# Mutating a nanobody against a PaaI family thioesterase

The target was a PaaI family thioesterase from Kallipyga.

Target sequence: MIKEENLRFRINHNNFGLHIGVECEEVGEGYAEASMKIGEDLTNPYRIAQGGSLVSLADATMALALVYLDEAVTTIDISYHFMDSIKEGGTAYCRAEVANEGKKIVTLKAEVSDGEKILGISTATYYRLGRPMLPEGWEEREK

Starting nanobody, the binder, numbered sequentially along the chain: QVQLQESGGGLVQPGGSLRLSCAASGTDVFLYKMGWYRQAPGKERELVASIIASGKKNYAESVEGRFTISRDNVKNTLYLQMNSLKPEDTAMYYCRDNRSGSWGQGTQVTVSS

Here is the predicted structure of the unmutated complex.
């Protein structure tokens, strides 16, 4: 069961994700989709998406796929394989899903595309911190 | 099982306003991409407005600035506020849950003098 306040927290307080324009398209239990428009600020000198921006989209999307845990998590590792590029003005899409939910460690996989071709694939592991997702006083930051 | 029930349609004069509602069950209006579509007699069903989980909204060009999509997550209800209505807005209006592909039964909006 995904709580709306957990999703709102994850979306509205991921300042880096907001800064680079990550938009949460939808979320399910162990699943998420997000998108990111490739603006000028996300490009390398050749006007294609800087690789780290695509990795960041994948990381943000995989974190959204974990909202159902109702638990604070932290990234242990992320691996990303670059397979193709996307130009300024395009939109990158990421689909992420839980591959294995362990007691302490959750493994995720993700695919990044431009809607027509695969741009990259990713895997990651996250550590379950054993405390609620919402930190004390989070609602005060909303005001 | 997803169930979607539209309401709020009716007969209105040009320039008038209506607010459509879509009560949802078996799905969550804040988790999935939700949309309003319309179908006039003899025409294809077309997207009018959509809202995604982050709250970002998208509108057909023909309704931009006049219609507003919104949701009430506590009531699990999707809304379409329609202002400055024109005769070409006359149609059956449907809500849709994109993930399930489910449709409601529709609510008729008729704009005429």
């Amino acid at each position: 069961m995904i709580k709306e306040e957990n999703l709102r927290f994850r979306i509205n307080h991921n300042n880096f994700g907001l800064h680079i324009g990550v938009e949460c398209e939808e979320v399910g239990e162990g699943y998420a989709e997000a998108s990111m428009k490739i603006g000028e600020d996300l490009t390398n000198p050749y006007r294609i998406a800087q690789g780290g921006s695509l990795v960041s989209l994948a990381d943000a999307t995989m974190a959204l796929a974990l909202v159902y845990l109702d638990e604070a998590v932290t990234t242990i590792d992320i691996s990303y394989h670059f397979m193709d590029s996307i130009k300024e003005g395009g939109t990158a899409y990421c689909r992420a899903e839980v591959a294995n939910e362990g007691k302490k460690i959750v493994t995720l996989k993700a695919e990044v595309s431009d809607g027509e071709k695969i741009l990259g694939i990713s895997t990651a592991t996250y550590y379950r911190l054993g405390r609620p997702m919402l930190p004390e006083g989070w609602e005060e930051r909303e005001k | 099982q997803v169930q979607l029930q539209e309401s709020g349609g009716g007969l209105v004069q040009p320039g008038g306003s209506l607010r459509l509602s879509c009560a949802a069950s078996g799905t969550d209006v804040f988790l999935y991409k939700m949309g309003w579509y319309r179908q006039a007699p003899g025409k294809e069903r077309e997207l009018v407005a959509s809202i995604i989980a982050s709250g970002k909204k998208n509108y057909a060009e023909s309704v931009e600035g006049r219609f507003t999509i919104s949701r009430d997550n506590v009531k699990n209800t999707l809304y379409l506020q329609m202002n400055s209505l024109k005769p070409e807005d006359t149609a059956m209006y449907y809500c849709r849950d994109n993930r399930s592909g489910s449709w409601g039964q529709g609510t008729q909006v008729t704009v005429s003098s």

All structures were computer models, and every effect on binding was predicted from them rather than measured.

## 1. Isoleucine 52 to lysine

Binder Ile52, in CDR2, lay against Glu25 on a strand of the target. Mutating it to lysine weakened the predicted affinity, so the starting design remained the baseline.

Lys52 formed a salt bridge with Glu25, but binder Ala53 lost its backbone hydrogen bond to target Cys24, and binder Lys56 lost contact with target Glu23. The new charge pair probably cost more in backbone alignment than it returned.

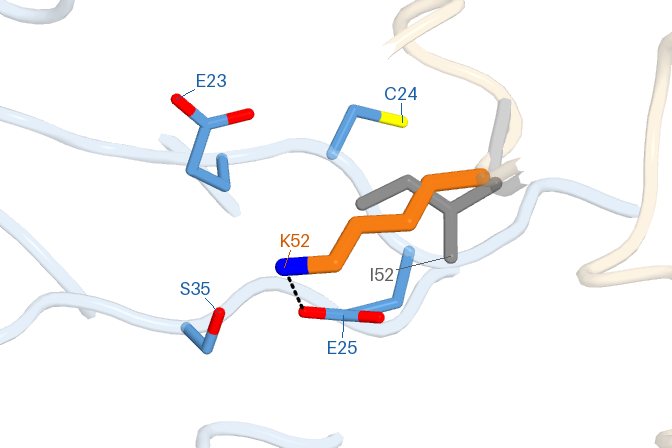
Isoleucine 52 to lysine near target Glu23, Cys24 and Glu25, with the old side chain gray, the new one orange and target residues blue. Dashes in these pictures mark polar contacts in a single prediction; a bond that most other predictions lack is treated as absent in the text.

## 2. Arginine 99 to tyrosine

In CDR3, binder Arg99 made a salt bridge with target Glu26 and rested against target Tyr31. The tyrosine mutant was predicted to be a much worse binder and was set aside.

It could not be placed reliably on the target. Removing a positive charge beside an acidic strand, with nothing to replace it, was a plausible cause.

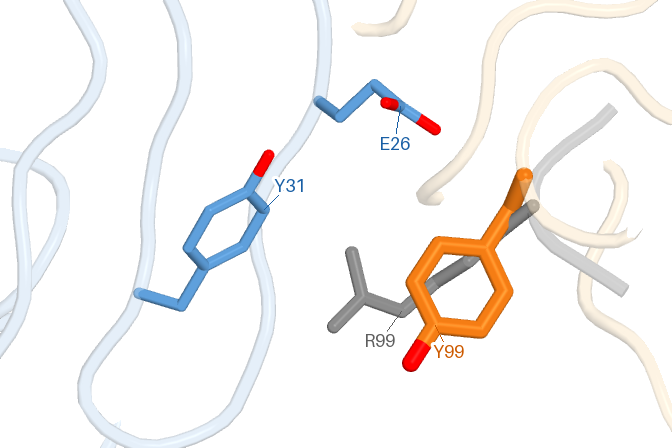
Arginine 99 to tyrosine beside target Glu26 and Tyr31.

## 3. Phenylalanine 30 to leucine and alanine 53 to asparagine

Binder Phe30, in CDR1, touched Glu4 and Leu7 on a target helix, while Ala53 formed backbone hydrogen bonds with target Cys24 and Glu25. The predicted verdict on the double mutant was strongly detrimental, and the baseline stood.

No dependable binding geometry emerged. Asparagine may have crowded the closely paired backbones, although the two mutations could not be judged separately.

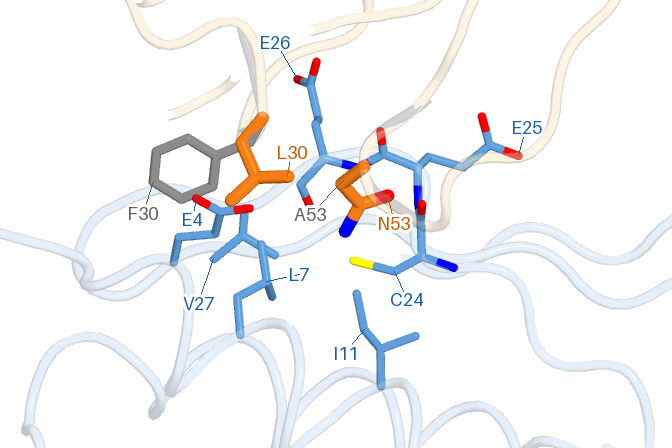
Phenylalanine 30 to leucine and alanine 53 to asparagine, laid onto the earlier pose near target Glu4, Leu7, Cys24 and Glu25.

## 4. Leucine 31 to proline

Binder Leu31, in CDR1, touched target Ile2 and shared a backbone hydrogen bond with target Val27. In short, the prediction for proline was far worse, and leucine stayed.

The model of the complex was uncertain. Proline has no amide hydrogen and restricts the main chain, either of which could have disrupted the pairing with Val27.

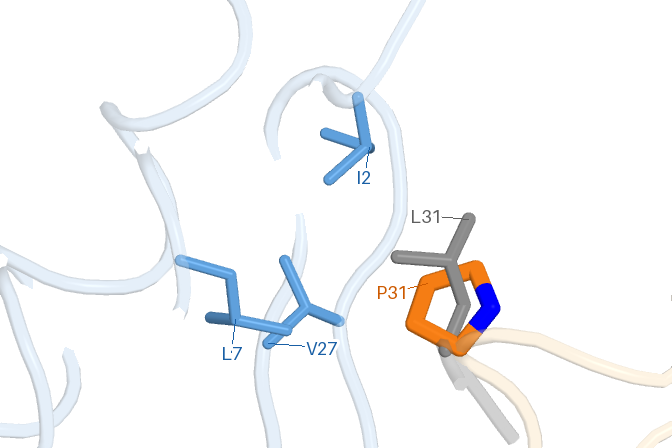
Leucine 31 to proline among target Ile2, Leu7 and Val27.

## 5. Phenylalanine 30 to leucine and arginine 99 to tyrosine

This mutant combined two earlier mutations, replacing the binder's ring against target Glu4 and Leu7 and its salt bridge to target Glu26. With both present, the predicted hold loosened, and the pair was dropped.

Leu30 touched only Glu4, and Tyr99 merely grazed Glu26. Binder Lys33 and Asn98 picked up contacts with Glu26, while Tyr32 lost its own. The contacts did not explain why the pair suffered less than Tyr99 alone.

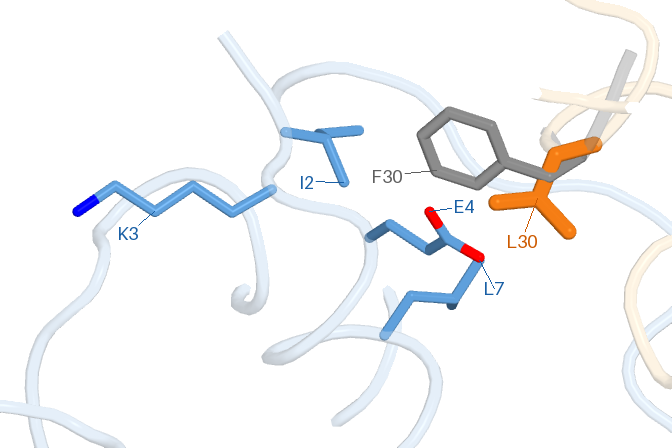
Phenylalanine 30 to leucine near target Ile2, Glu4 and Leu7.

## 6. Tyrosine 32 to phenylalanine and isoleucine 52 to threonine

Binder Tyr32, in CDR1, lay against target Glu26, and Ile52 against neighboring Glu25. Adopting both mutations was expected to bring a large loss of binding, so neither was kept.

The mutant had no trustworthy placement. One mutation removed a hydroxyl and the other shrank a nonpolar surface, but their shares of the loss were unknown.

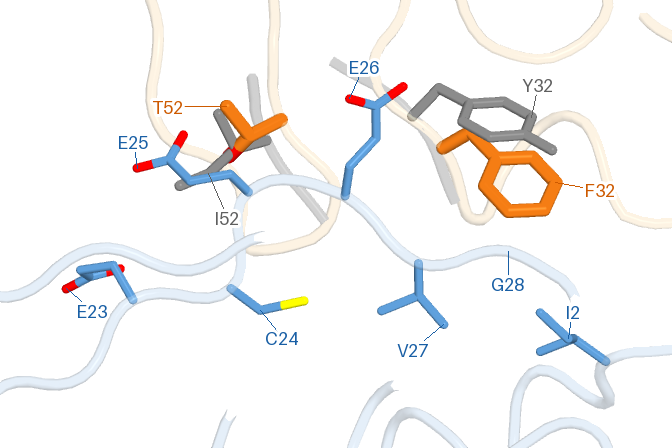
Tyrosine 32 to phenylalanine and isoleucine 52 to threonine near target Glu25 and Glu26.

## 7. Serine 54 to valine

Binder Ser54, in CDR2, touched target Ile11 and Cys24, hydrogen bonded to Glu23 and paired its backbone with that of Cys24. Valine sharply weakened the predicted affinity and was discarded.

The complex could not be modelled with confidence. Valine adds a branch and removes the hydroxyl, which probably suited neither the available space nor the nearby glutamate.

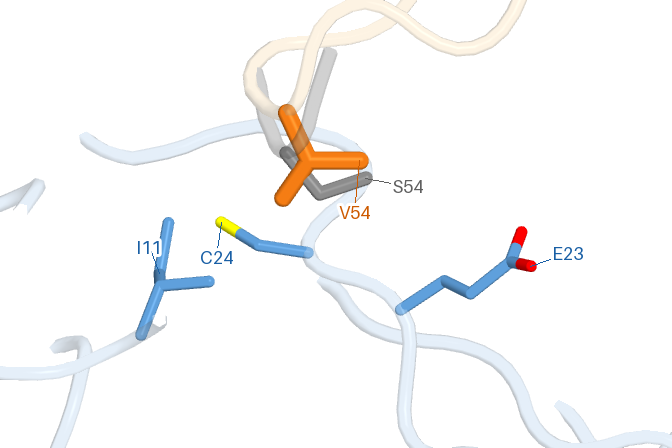
Serine 54 to valine beside target Ile11, Glu23 and Cys24.

## 8. Phenylalanine 30 to tyrosine

This mutation added a hydroxyl to the binder ring that touched target Glu4 and Leu7. The mutant was predicted to be a better binder and became the baseline.

Tyr30 no longer touched Leu7, but it stayed against Glu4 and hydrogen bonded to the backbone of target Ile2, in the N-terminal loop. The ring probably preserved useful packing while carrying its hydroxyl to an exposed backbone group.

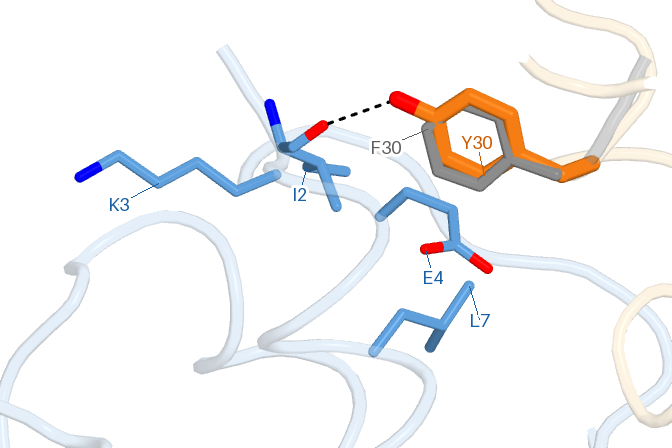
Phenylalanine 30 to tyrosine near target Ile2, Glu4 and Leu7.

## 9. Serine 54 to tyrosine and lysine 56 to phenylalanine

Both CDR2 residues contacted target Glu23, and Ser54 also met Ile11 and Cys24. The two aromatic replacements were predicted to be highly detrimental, leaving the Tyr30 baseline in place.

No reliable arrangement was found. Two rings may have been too bulky for a loop lying so close to the target strand, though either alone might have been responsible.

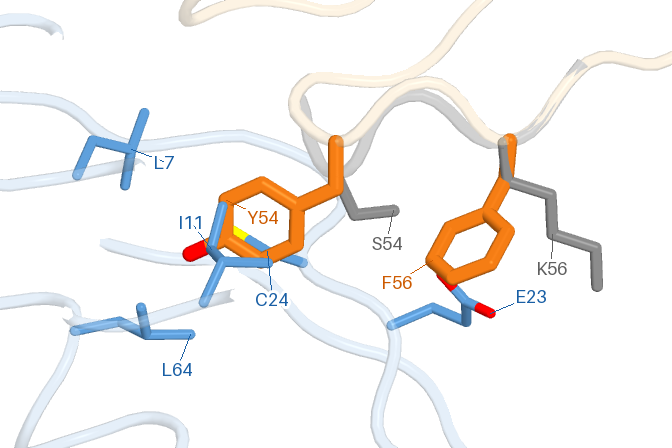
Serine 54 to tyrosine and lysine 56 to phenylalanine, laid onto the earlier pose near target Ile11, Glu23 and Cys24.

## 10. Arginine 99 to phenylalanine

Binder Arg99 still paired with target Glu26 and leaned on target Tyr31. Put briefly, predicted binding with phenylalanine was much worse, and arginine was retained.

The mutant's position on the target was unresolved. As with tyrosine, a ring apparently could not make up for the lost positive charge in this background.

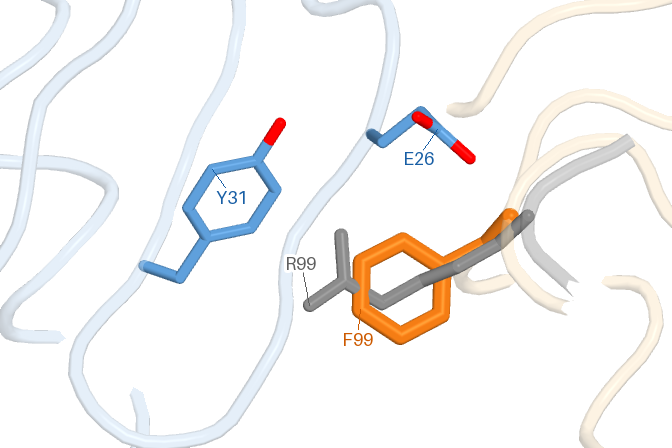
Arginine 99 to phenylalanine beside target Glu26 and Tyr31.

## 11. Arginine 99 to aspartate

This mutation reversed the charge of the binder residue facing target Glu26 and Tyr31. With aspartate present, the predicted grip loosened greatly, and the baseline was unchanged.

Again, the model offered no credible complex. Aspartate probably turned the attraction to Glu26 into repulsion.

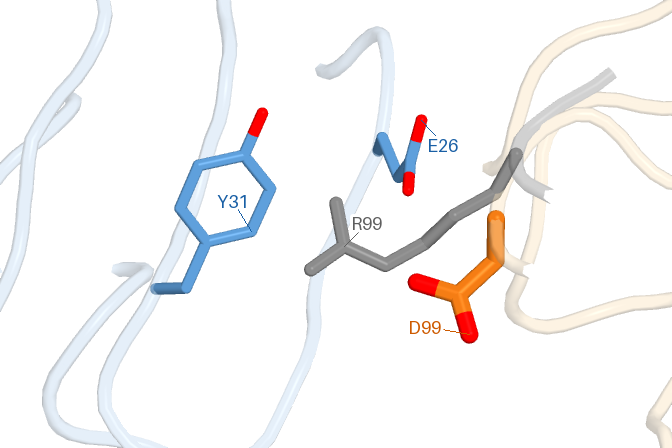
Arginine 99 to aspartate beside target Glu26 and Tyr31.

## 12. Tyrosine 30 to histidine and serine 54 to isoleucine

Binder Tyr30 bonded to the backbone of target Ile2 and touched Glu4, while Ser54 sat against target Ile11, Glu23 and Cys24. Taking on both mutations was predicted to cause a severe loss of binding, and they were abandoned.

The binding mode was uncertain. Isoleucine may have repeated valine's problem at position 54, and histidine may have fallen short of Ile2, but neither was tested alone.

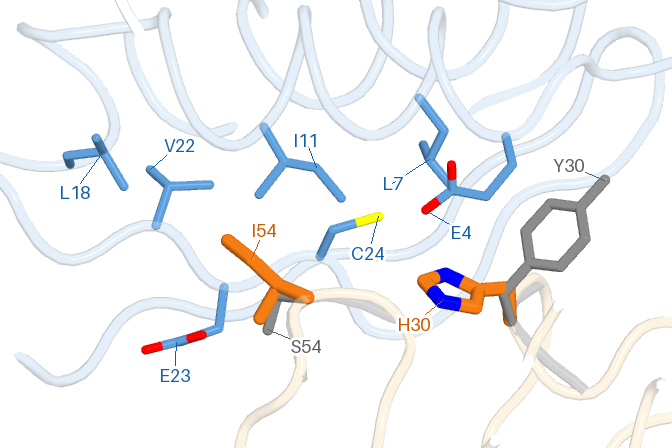
Tyrosine 30 to histidine and serine 54 to isoleucine, laid onto the earlier pose near target Glu4, Ile11, Glu23 and Cys24.

## 13. Serine 54 to asparagine

Asparagine put a larger polar group where binder Ser54 hydrogen bonded to target Glu23 and Cys24. It greatly reduced the predicted affinity, so serine stayed.

This mutant also lacked a dependable placement. Polar and nonpolar replacements had now both failed, which suggested that serine's small size mattered.

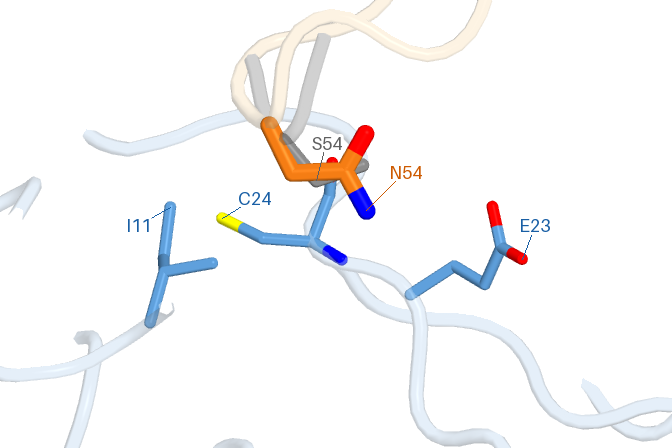
Serine 54 to asparagine beside target Ile11, Glu23 and Cys24.

## 14. Tyrosine 30 to glutamine

Glutamine replaced the binder ring that lay on target Glu4 and reached the backbone of Ile2. The mutant was predicted to be a worse binder and was not carried forward.

Gln30 still touched Glu4 but made no bond to Ile2, and binder framework residue Asn73 lost both its hydrogen bond and its packing with Glu4. A flexible polar chain apparently could not match tyrosine's reach and shape.

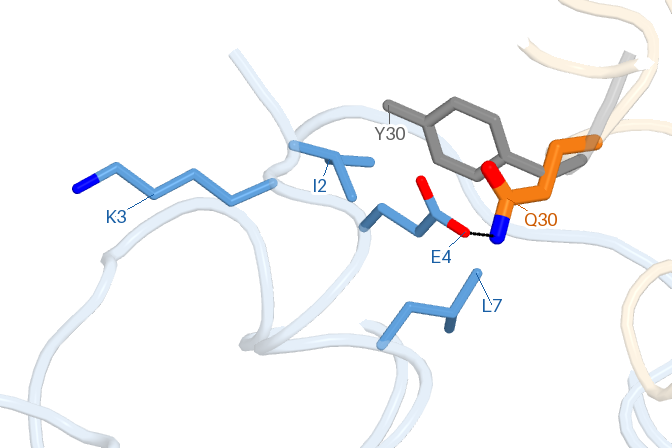
Tyrosine 30 to glutamine near target Ile2 and Glu4.

## 15. Alanine 53 to valine

Binder Ala53 nestled against target Cys24 and made backbone hydrogen bonds with Cys24 and Glu25. The computed verdict on valine was strongly detrimental, and alanine was kept.

No convincing complex resulted. Two extra methyl groups probably held the backbones apart, in keeping with the failure of the mutant containing Asn53.

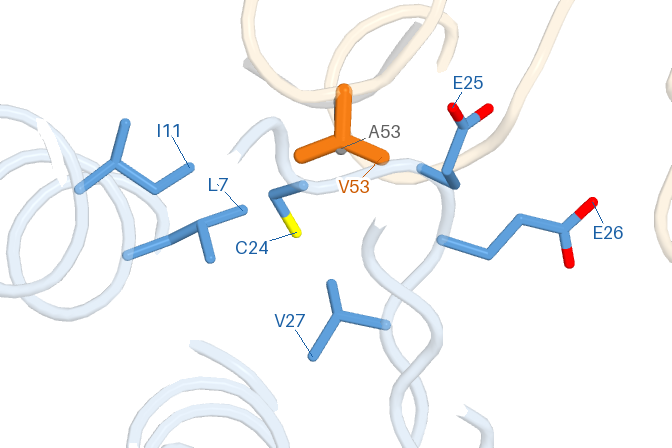
Alanine 53 to valine near target Leu7, Ile11, Cys24 and Glu25.

## 16. Tyrosine 32 to arginine and arginine 99 to phenylalanine

Binder Tyr32 and Arg99 both contacted target Glu26, the latter through a salt bridge, and Arg99 also touched target Tyr31. In a word, predicted binding was better, and the double mutant became the baseline.

Arg32 hydrogen bonded to the backbone of target Val27, while Phe99 lay against Glu26 and Tyr31. Binder Leu31 gained packing with Val27, and Lys33 gained a salt bridge with Glu25 and a backbone hydrogen bond to Glu26.

Phe99 alone had fared very poorly on the same baseline, so Arg32 made the difference in its presence, perhaps by restoring positive charge near the acidic strand. Arg32 was not tested alone.

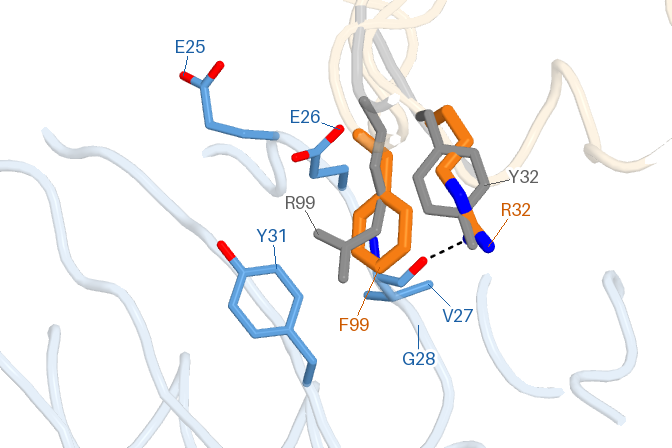
Tyrosine 32 to arginine and arginine 99 to phenylalanine near target Glu26, Val27 and Tyr31.

## 17. Lysine 56 to threonine and phenylalanine 99 to leucine

Binder Lys56 rested against target Glu23, and Phe99 against target Glu26 and Tyr31. With both mutations present, the predicted hold tightened, and this mutant took over as the baseline.

Thr56 hydrogen bonded to Glu23. Leu99 kept both packing partners and added a hydrogen bond from its backbone to Glu26. Binder Leu31 now touched target Leu7, and Lys33 packed against Glu26, although binder Asp97 came unfavorably close to that glutamate. The new hydrogen bonds may have outweighed this repulsion, but neither mutation could be credited alone.

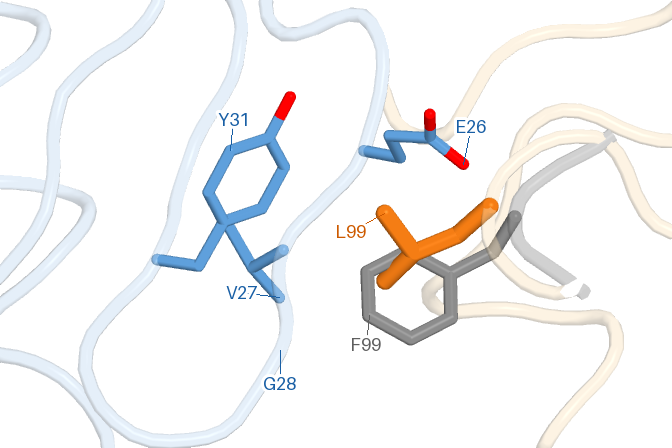
Phenylalanine 99 to leucine near target Glu26 and Tyr31.

## 18. Leucine 31 to alanine

Binder Leu31 now touched target Ile2, Leu7 and Val27, and its backbone paired with Val27. Shortening it to alanine was predicted to improve binding, and the mutation was kept.

Ala31 gave up the packing with Leu7 and Val27 but retained the Ile2 contact and the backbone bond. Binder Tyr30 also re-formed its hydrogen bond to the backbone of Ile2, which had lapsed in the baseline. The smaller side chain may have let CDR1 settle more favorably.

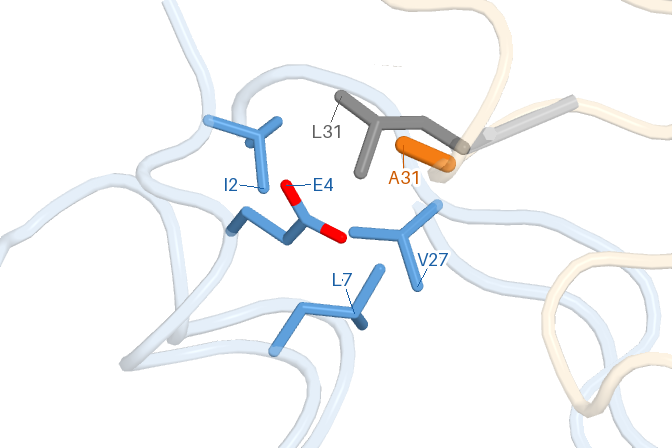
Leucine 31 to alanine among target Ile2, Leu7 and Val27.

## The resulting design

Mutant 18 was the best overall, carrying Tyr30, Ala31, Arg32, Thr56 and Leu99. Its interface was modelled with confidence, and its predicted binding was far better than that of the starting design.

Final nanobody sequence: QVQLQESGGGLVQPGGSLRLSCAASGTDVYARKMGWYRQAPGKERELVASIIASGTKNYAESVEGRFTISRDNVKNTLYLQMNSLKPEDTAMYYCRDNLSGSWGQGTQVTVSS

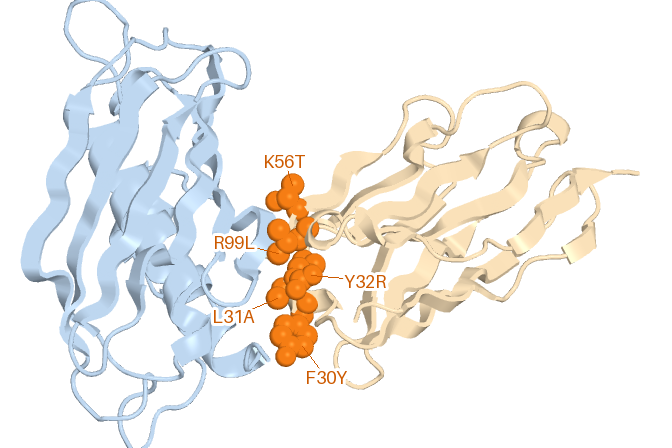
The whole final complex, with the target pale blue, the binder pale orange and the side chains that differ from the start as orange spheres.

## What the target wanted from a binder

The predictions favored close backbone pairing with the target strand from Glu23 to Val27, carried by binder positions 31, 53 and 54. Small side chains suited all three: alanine at 31 and 53, and serine at 54. Proline at 31 and anything larger at 53 or 54 were to be avoided.

Along that acidic strand, the favored design placed binder Thr56 by Glu23, Ile52 and Lys33 by Glu25, and Asn98 by Glu26. Position 99 could be nonpolar, covering target Glu26 and Tyr31, but this paid off only alongside Arg32. Losing Arg99 without that compensation was disfavored, as was lysine at 52 despite its salt bridge.

At the target's N-terminal loop and helix, the predictions favored tyrosine at binder position 30, with a ring against Glu4 and a hydroxyl for the backbone of Ile2. Binder Asp28 and Asn73 added hydrogen bonds to Ile2 and Glu4, respectively. Two like-charge contacts remained as possible, untested liabilities: binder Asp97 near target Glu26, and binder Arg71 near target Arg8.